User: What is the target?

Reply: It is an ATP-cone domain-containing protein from a marine sediment metagenome, possibly just one domain of it.

User: The binder is a 79-residue minibinder. Where does it sit, given these sequences?

Target: MSDKKKSKVSVLHKVVRKVFKAKTIDEARNFIRECLESSKINEEDKQTMLDEITQITTLEKIHQYISNAILAYEGDRVI

Starting binder: SEEEEEEEEELSLEEIKEKIKELASYIPEGEEPRKTQMTLLLIYLQLRENPSEESRELIRQVRRLIRINNKIIDEQQAS

Structure prediction before any mutation:
């Protein structure tokens, strides 16, 4: 329980590396999907993100998507 | 590999500051923007893990660079 903060950030680090190292758009989508399915994000936001990554067809766009999603995920309440 | 953990998770604040300045100087040139994006995201995640007054300022700078770099990626795709 006490390591929640560190665990969460470590998972995102691995997801970023896996998504940027993926050679196909299918691989990149799969890594993002796995992250979303294991996350505690509410089901509406999760489904919205799943729908959005299905519409993205290039690695460049999926890299931008994950970047924007991480920036929007201020959920560790820095503010 | 697991043994390279030190390179990624042990960047000092001074190293991060230097990296941000370096990236800021050549993001407009558009060299390897996807690699730059991954680096910025990893720095962002590290800073969010250890919030402080100093980290908050760096977080703002990194967020700005990520947004600018996204714009560069979009512009290169349009050509």
């Amino acid at each position: 329980m006490s390591d929640k903060k560190k665990s969460k950030v470590s998972v995102l680090h691995k997801v970023v590396r896996k998504v940027f190292k993926a050679k196909t758009i299918d691989e990149a989508r799969n890594f993002i999907r796995e992250c979303l399915e294991s996350s505690k994000i509410n089901e509406e936001d999760k489904q919205t993100m799943l729908d959005e990554i299905t519409q993205i067809t290039t690695l460049e766009k999926i890299h931008q998507y994950i970047s924007n999603a991480i920036l929007a995920y201020e959920g560790d309440r820095v503010i | 590999s697991e043994e390279e953990e030190e390179e990624e998770e042990e960047l000092s604040l001074e190293e991060i500051k230097e990296k941000i300045k370096e990236l800021a100087s050549y993001i407009p040139e558009g060299e390897e923007p996807r690699k730059t994006q991954m680096t910025l995201l990893l720095i962002y995640l590290q800073l969010r893990e250890n919030p402080s007054e100093e980290s908050r300022e760096l977080i703002r700078q990194v967020r700005r660079l990520i947004r600018i770099n996204n714009k560069i990626i979009d512009e290169q795709q349009a050509s």

Reply: It covers a mostly helical site, including target Leu12, His13, Val16, Arg17 and Phe20 and a second stretch from Glu60 to Glu74. The binder's second and third helices supply most contacts. All structures and binding outcomes here are computational predictions, and none has been measured.

User: E8I/L42D/L45Y: keep or toss?

Reply: Either; predicted binding is about the same, so the start remains the working design. Binder loop residue 8 loses its salt bridge to target Arg17, but Asp42 in helix 2 forms one, perhaps compensating. Tyr45 keeps leucine's contacts with target Leu12 and His13, and the binder shifts position.

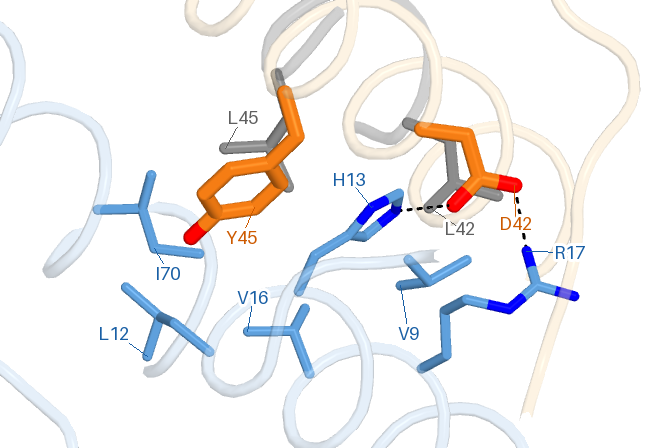
L45Y and L42D near target Leu12, His13 and Arg17, with old side chains gray, new ones orange and target residues blue. The close-ups each come from a single predicted structure, whose polar contacts are dashed; the text follows the consensus of the predictions, so the two can differ.

User: Is the E8K/Q37M/L45F variant predicted to be the better binder?

Reply: No, it is predicted worse, with no reliable placement on the target. Lys8 would put a positive charge near target Arg17, and Met37 in helix 2 gives up glutamine's hydrogen bond to target Ser67. Either could hurt, as could the bulkier Phe45.

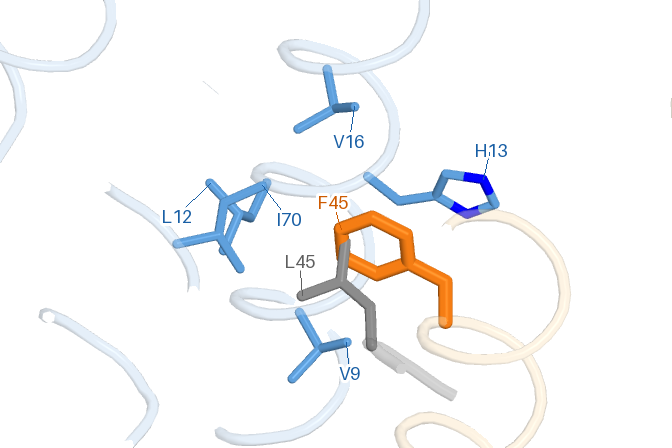
L45F beside target Leu12, His13 and Val16.

User: Does L42Y/R48E/R56I make the binder stick better?

Reply: No, predicted binding is far worse, and the docking is uncertain. Arg48 in helix 2 hydrogen-bonds to the backbone of target Glu74, where a glutamate might be repelled. Tyr42 adds bulk, while Arg56 in helix 3 only grazed target Val78.

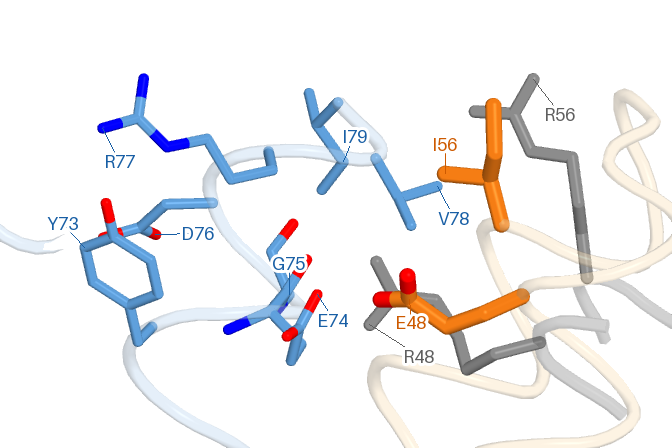
R48E and R56I near target Glu74, Arg77 and Val78.

User: Does R34L/L42V/E49R/D74A improve affinity?

Reply: No, predicted affinity is steady. In helix 2, Leu34 trades target Glu60 for Phe20, Arg49 still meets target Val9, and the shorter Val42 only brushes target His13, Val16 and Arg17. Ala74 in helix 3 loses a hydrogen bond to target Gln64. Gains and losses may cancel; nothing carries forward.

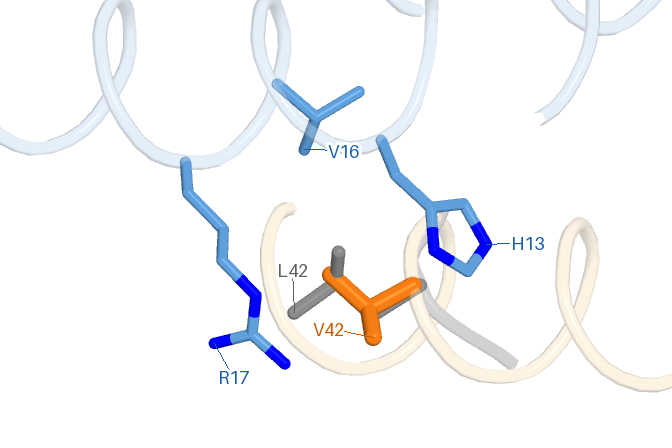
L42V beside target His13, Val16 and Arg17.

User: True or false: L42Y alone would outperform the working design.

Reply: False, it is predicted to underperform. Binder Leu42 rests against target His13, Val16 and Arg17, whereas tyrosine keeps only His13. Its large ring probably fits this spot poorly.

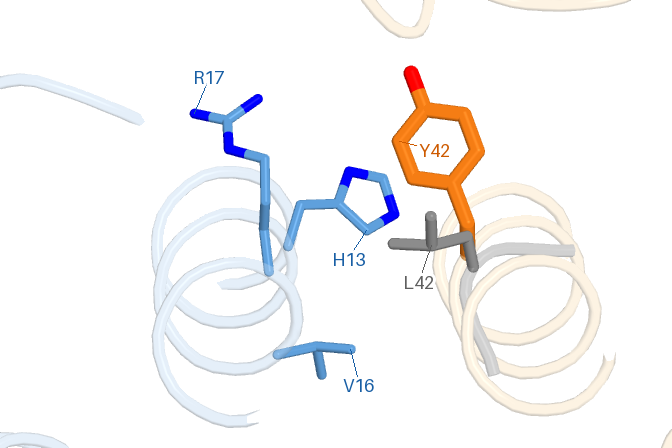
L42Y beside target His13, Val16 and Arg17.

User: L42F/N70Q: keep or toss?

Reply: Toss; predicted binding worsens. Phe42 retains leucine's three target neighbors but loses the backbone hydrogen bond to His13. Gln70 in helix 3 still touches target Gln64, without asparagine's backbone hydrogen bond. Given the tyrosine result, the ring is a plausible culprit.

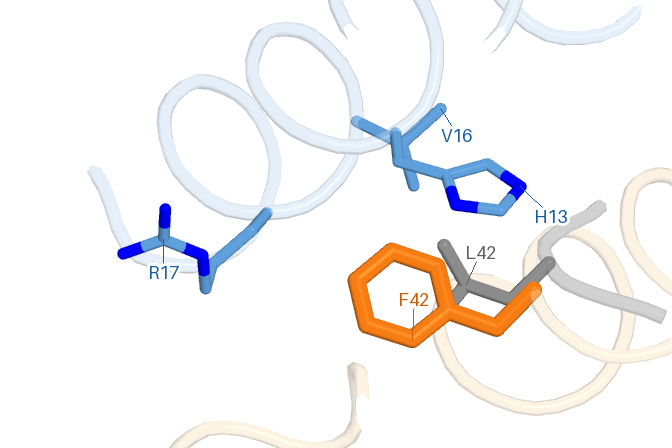
L42F beside target His13, Val16 and Arg17.

User: Is Q37Y/L45W/R48Y/D74Y predicted to bind better?

Reply: No, far worse, and the model finds no convincing arrangement. Large aromatics replace binder Leu45 and three residues that hydrogen-bond to target Ser67, Glu74 and Gln64. Crowding and lost polar contacts may both contribute.

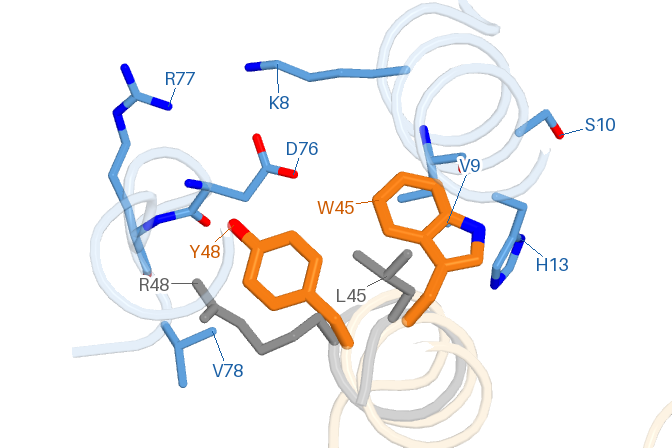
L45W and R48Y, laid onto the earlier design's pose, near target Val9, His13 and Arg77.

User: Does N70Q/I73V strengthen binding?

Reply: Yes, predicted binding improves, and this becomes the working design. In helix 3, Gln70 lightly touches target Gln64, Ser67 and Asn68, while Val73 contacts target Glu60 instead of Gln64. Binder Met38 also reaches target Lys21. The helix may settle more comfortably, though neither mutation can be credited alone.

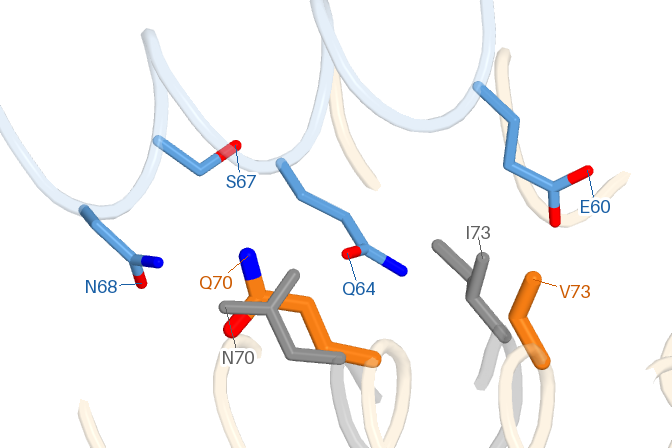
N70Q and I73V near target Glu60, Gln64, Ser67 and Asn68.

User: Would affinity rise with E6R/L42N/E49V?

Reply: No, predicted affinity drops sharply. Asn42 keeps target His13 but loses Val16 and Arg17, and binder Val73 leaves target Glu60. Val49 adds a contact with target Lys5, while Arg6 in the loop finds no lasting partner. Lost nonpolar contact at 42 may contribute, although the earlier Asp42 variant held level, perhaps through its salt bridge.

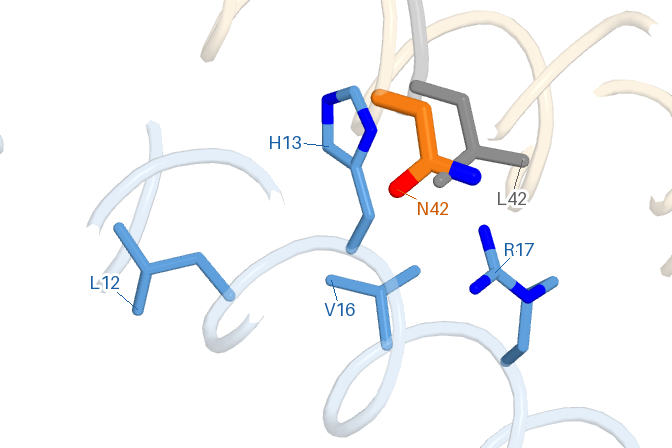
L42N beside target His13, Val16 and Arg17.

User: True or false: L41F/E49D/Q70K would beat the working design.

Reply: False, it is predicted to fall far behind, without a dependable binding position. Binder Leu41 in helix 2 nestles among target Val16, Phe20, Ser67 and Ile70, where phenylalanine may be too large. The shorter Asp49 and charged Lys70 could also matter.

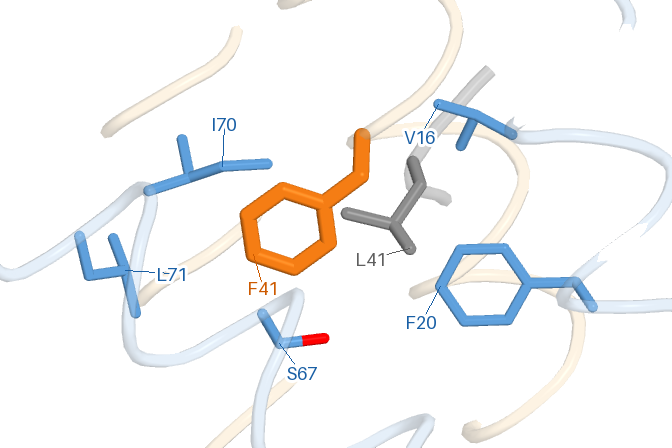
L41F among target Val16, Phe20, Ser67 and Ile70.

User: E22R/R34N/M38K: keep or toss?

Reply: Either; predicted binding is comparable, so the working design stays. The binder shifts, with Asn34 hydrogen-bonding to target Glu60 and Gln64, and Lys38 to target His63. These may offset binder Gln37's lost bond to target Ser67. Arg22 in helix 1 makes no regular contact.

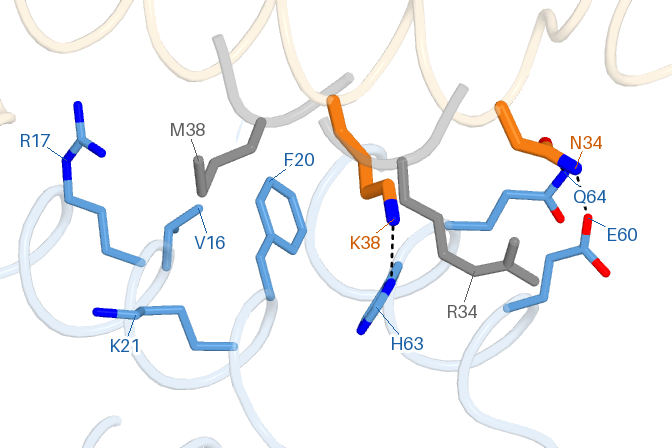
M38K and R34N near target Phe20, Glu60, His63 and Gln64.

User: Is M38K/Q77A predicted to be the better binder?

Reply: No, it is predicted far worse. Binder Met38 lies against target Arg17, Phe20 and Lys21, but lysine keeps only Phe20. Ala77 in helix 3 still meets target Glu60, though binder Val73 no longer does. Lys38 may suffer near the target's positive charges when it lacks the His63 bond of the previous variant, but Q77A could share the blame.

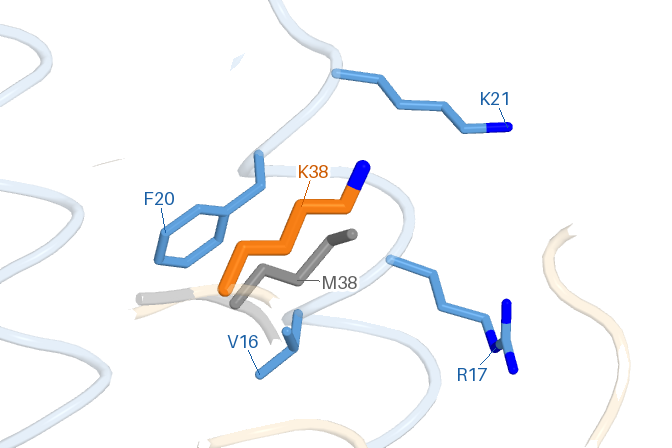
M38K beside target Arg17, Phe20 and Lys21.

User: Does E6A/E8G/Y44F/I59K make it stick better?

Reply: Yes, predicted binding improves, and all four carry forward. Phe44 in helix 2 keeps tyrosine's contacts with target Ile70 and Leu71 and adds Glu74. Lys59 in helix 3 forms a salt bridge with that same glutamate, where isoleucine had no steady partner. These look more influential than Ala6 and Gly8, which make no persistent contact, but none is isolated.

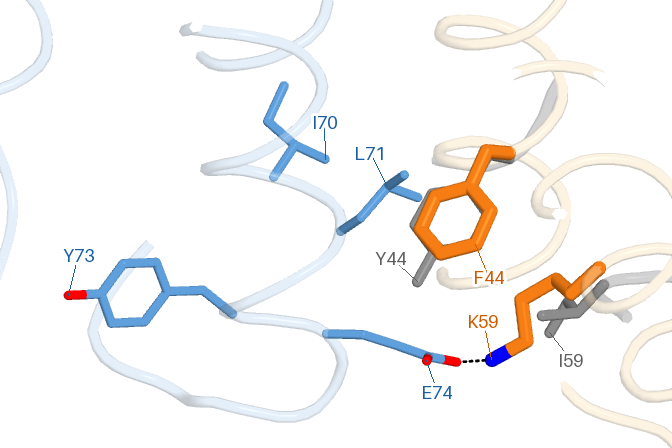
Y44F and I59K near target Ile70, Leu71 and Glu74.

User: Does G8I/L41K improve affinity?

Reply: No, predicted affinity falls steeply, and the binder's placement is unclear. Gly8 had no regular partner, whereas Leu41 sat against target Val16, Ser67 and Ile70. Burying a charge in that largely nonpolar spot is the likelier problem.

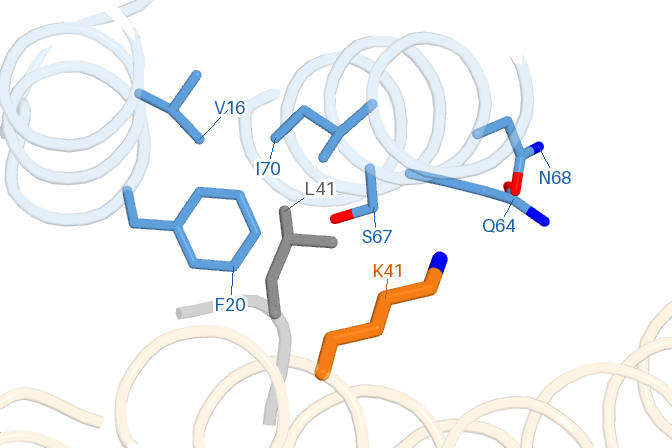
L41K among target Val16, Phe20, Ser67 and Ile70.

User: True or false: Q70H would outperform the working design.

Reply: True, it is predicted to, and it becomes the working design. His70 stays against target Gln64 but drops glutamine's hydrogen bond to Asn68. Binder Gln37 and Arg48 gain hydrogen bonds to the target backbone at His63 and Ile79, so the benefit may come indirectly from better seating.

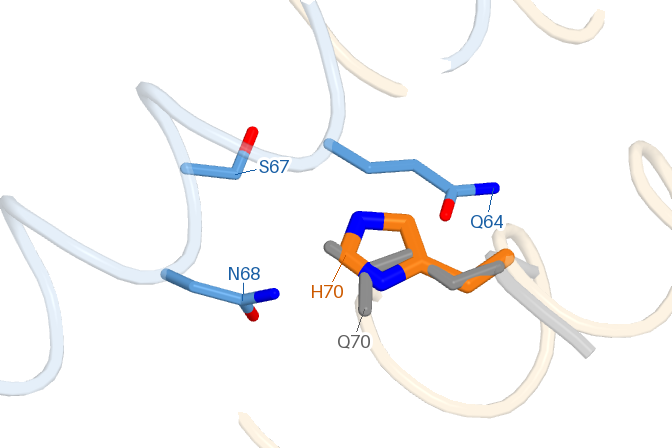
Q70H beside target Gln64, Ser67 and Asn68.

User: E10V: keep or toss?

Reply: Toss; predicted binding worsens. Neither side chain at this binder loop position touches the target consistently. Binder Met38 loses contact with target Arg17, but the contacts offer no clear explanation.

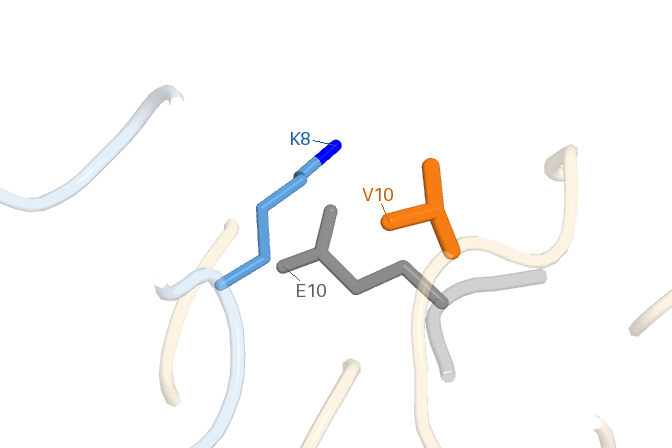
E10V near target Lys8.

User: Is E5Q/K21R/E29K predicted to bind better?

Reply: Yes, it is predicted better, and all three join the working design. Gln5 in the loop and Arg21 and Lys29 in helix 1 make no steady target contact, just like their predecessors. Binder Lys59 gains closer contact with target Glu74, but the improvement is largely unexplained.

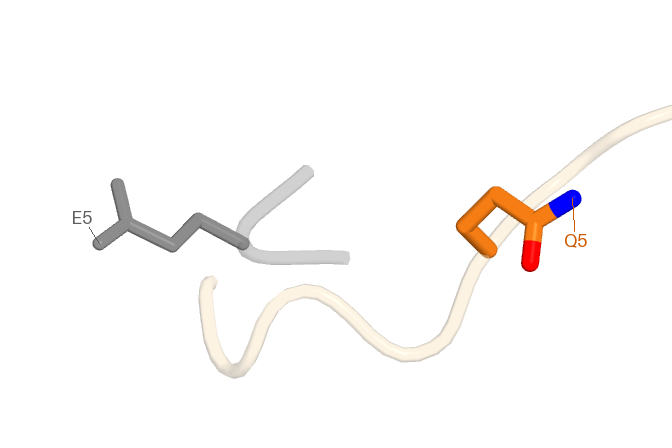
E5Q, with the old binder laid onto the new pose and no target residue close enough to draw.

User: Does R34E/L41Q/K59F/D74Y strengthen binding?

Reply: No, predicted binding is far worse, and the binder shifts. Gln41 hydrogen-bonds to target Ser67 but brings a polar group beside Val16 and Ile70. Phe59 loses the salt bridge to target Glu74, Tyr74 loses the links to target Lys61 and Gln64, and Glu34 trades target His63 for Phe20. Several losses probably add up.

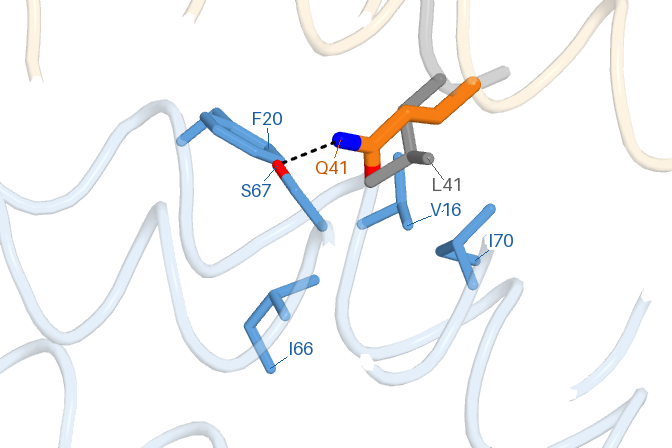
L41Q among target Val16, Phe20, Ser67 and Ile70.

User: Which design is best overall?

Reply: The one carrying E5Q/E6A/E8G/K21R/E29K/Y44F/I59K/N70H/I73V. It is predicted to bind far better than the start, with a confidently modelled interface.

Final binder: SEEEQAEGEELSLEEIKEKIRELASYIPKGEEPRKTQMTLLLIFLQLRENPSEESRELKRQVRRLIRINHKIVDEQQAS

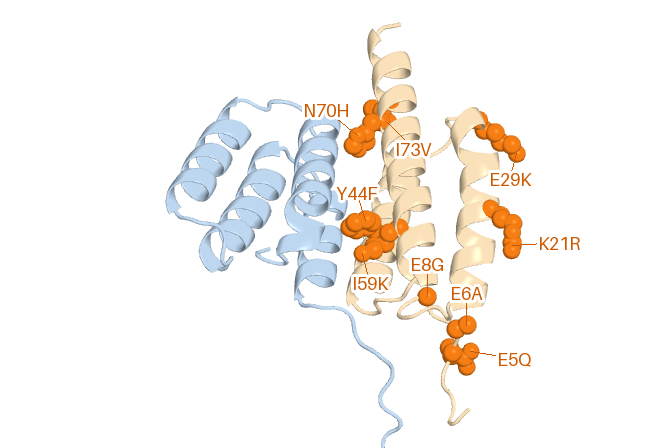
The whole final complex, with the target pale blue, the binder pale orange and side chains that differ from the start as orange spheres.

User: What does this target want from a binder?

Reply: The predictions favor a nonpolar center on binder helix 2: Met38 against target Arg17 and Phe20, Leu41 against Val16 and Ile70, Leu42 against His13 and Val16, Phe44 against Ile70 and Leu71, and Leu45 against Leu12 and His13.

Around it, they favor matched polar partners. Binder Gln37 hydrogen-bonds to target Ser67, binder Arg48, Lys59 and Arg63 surround target Glu74, and binder Asp74 pairs with target Lys61 and Gln64. On helix 3, histidine is preferred to glutamine at 70, with Val73 against target Glu60.

They disfavor aromatic rings at 42, and every variant replacing Leu41, whether with a larger, charged or polar residue, has far worse predicted binding. Replacing Gln37 or Arg48 also looks risky. Most of these mutations come in groups, so the individual preferences remain inferences.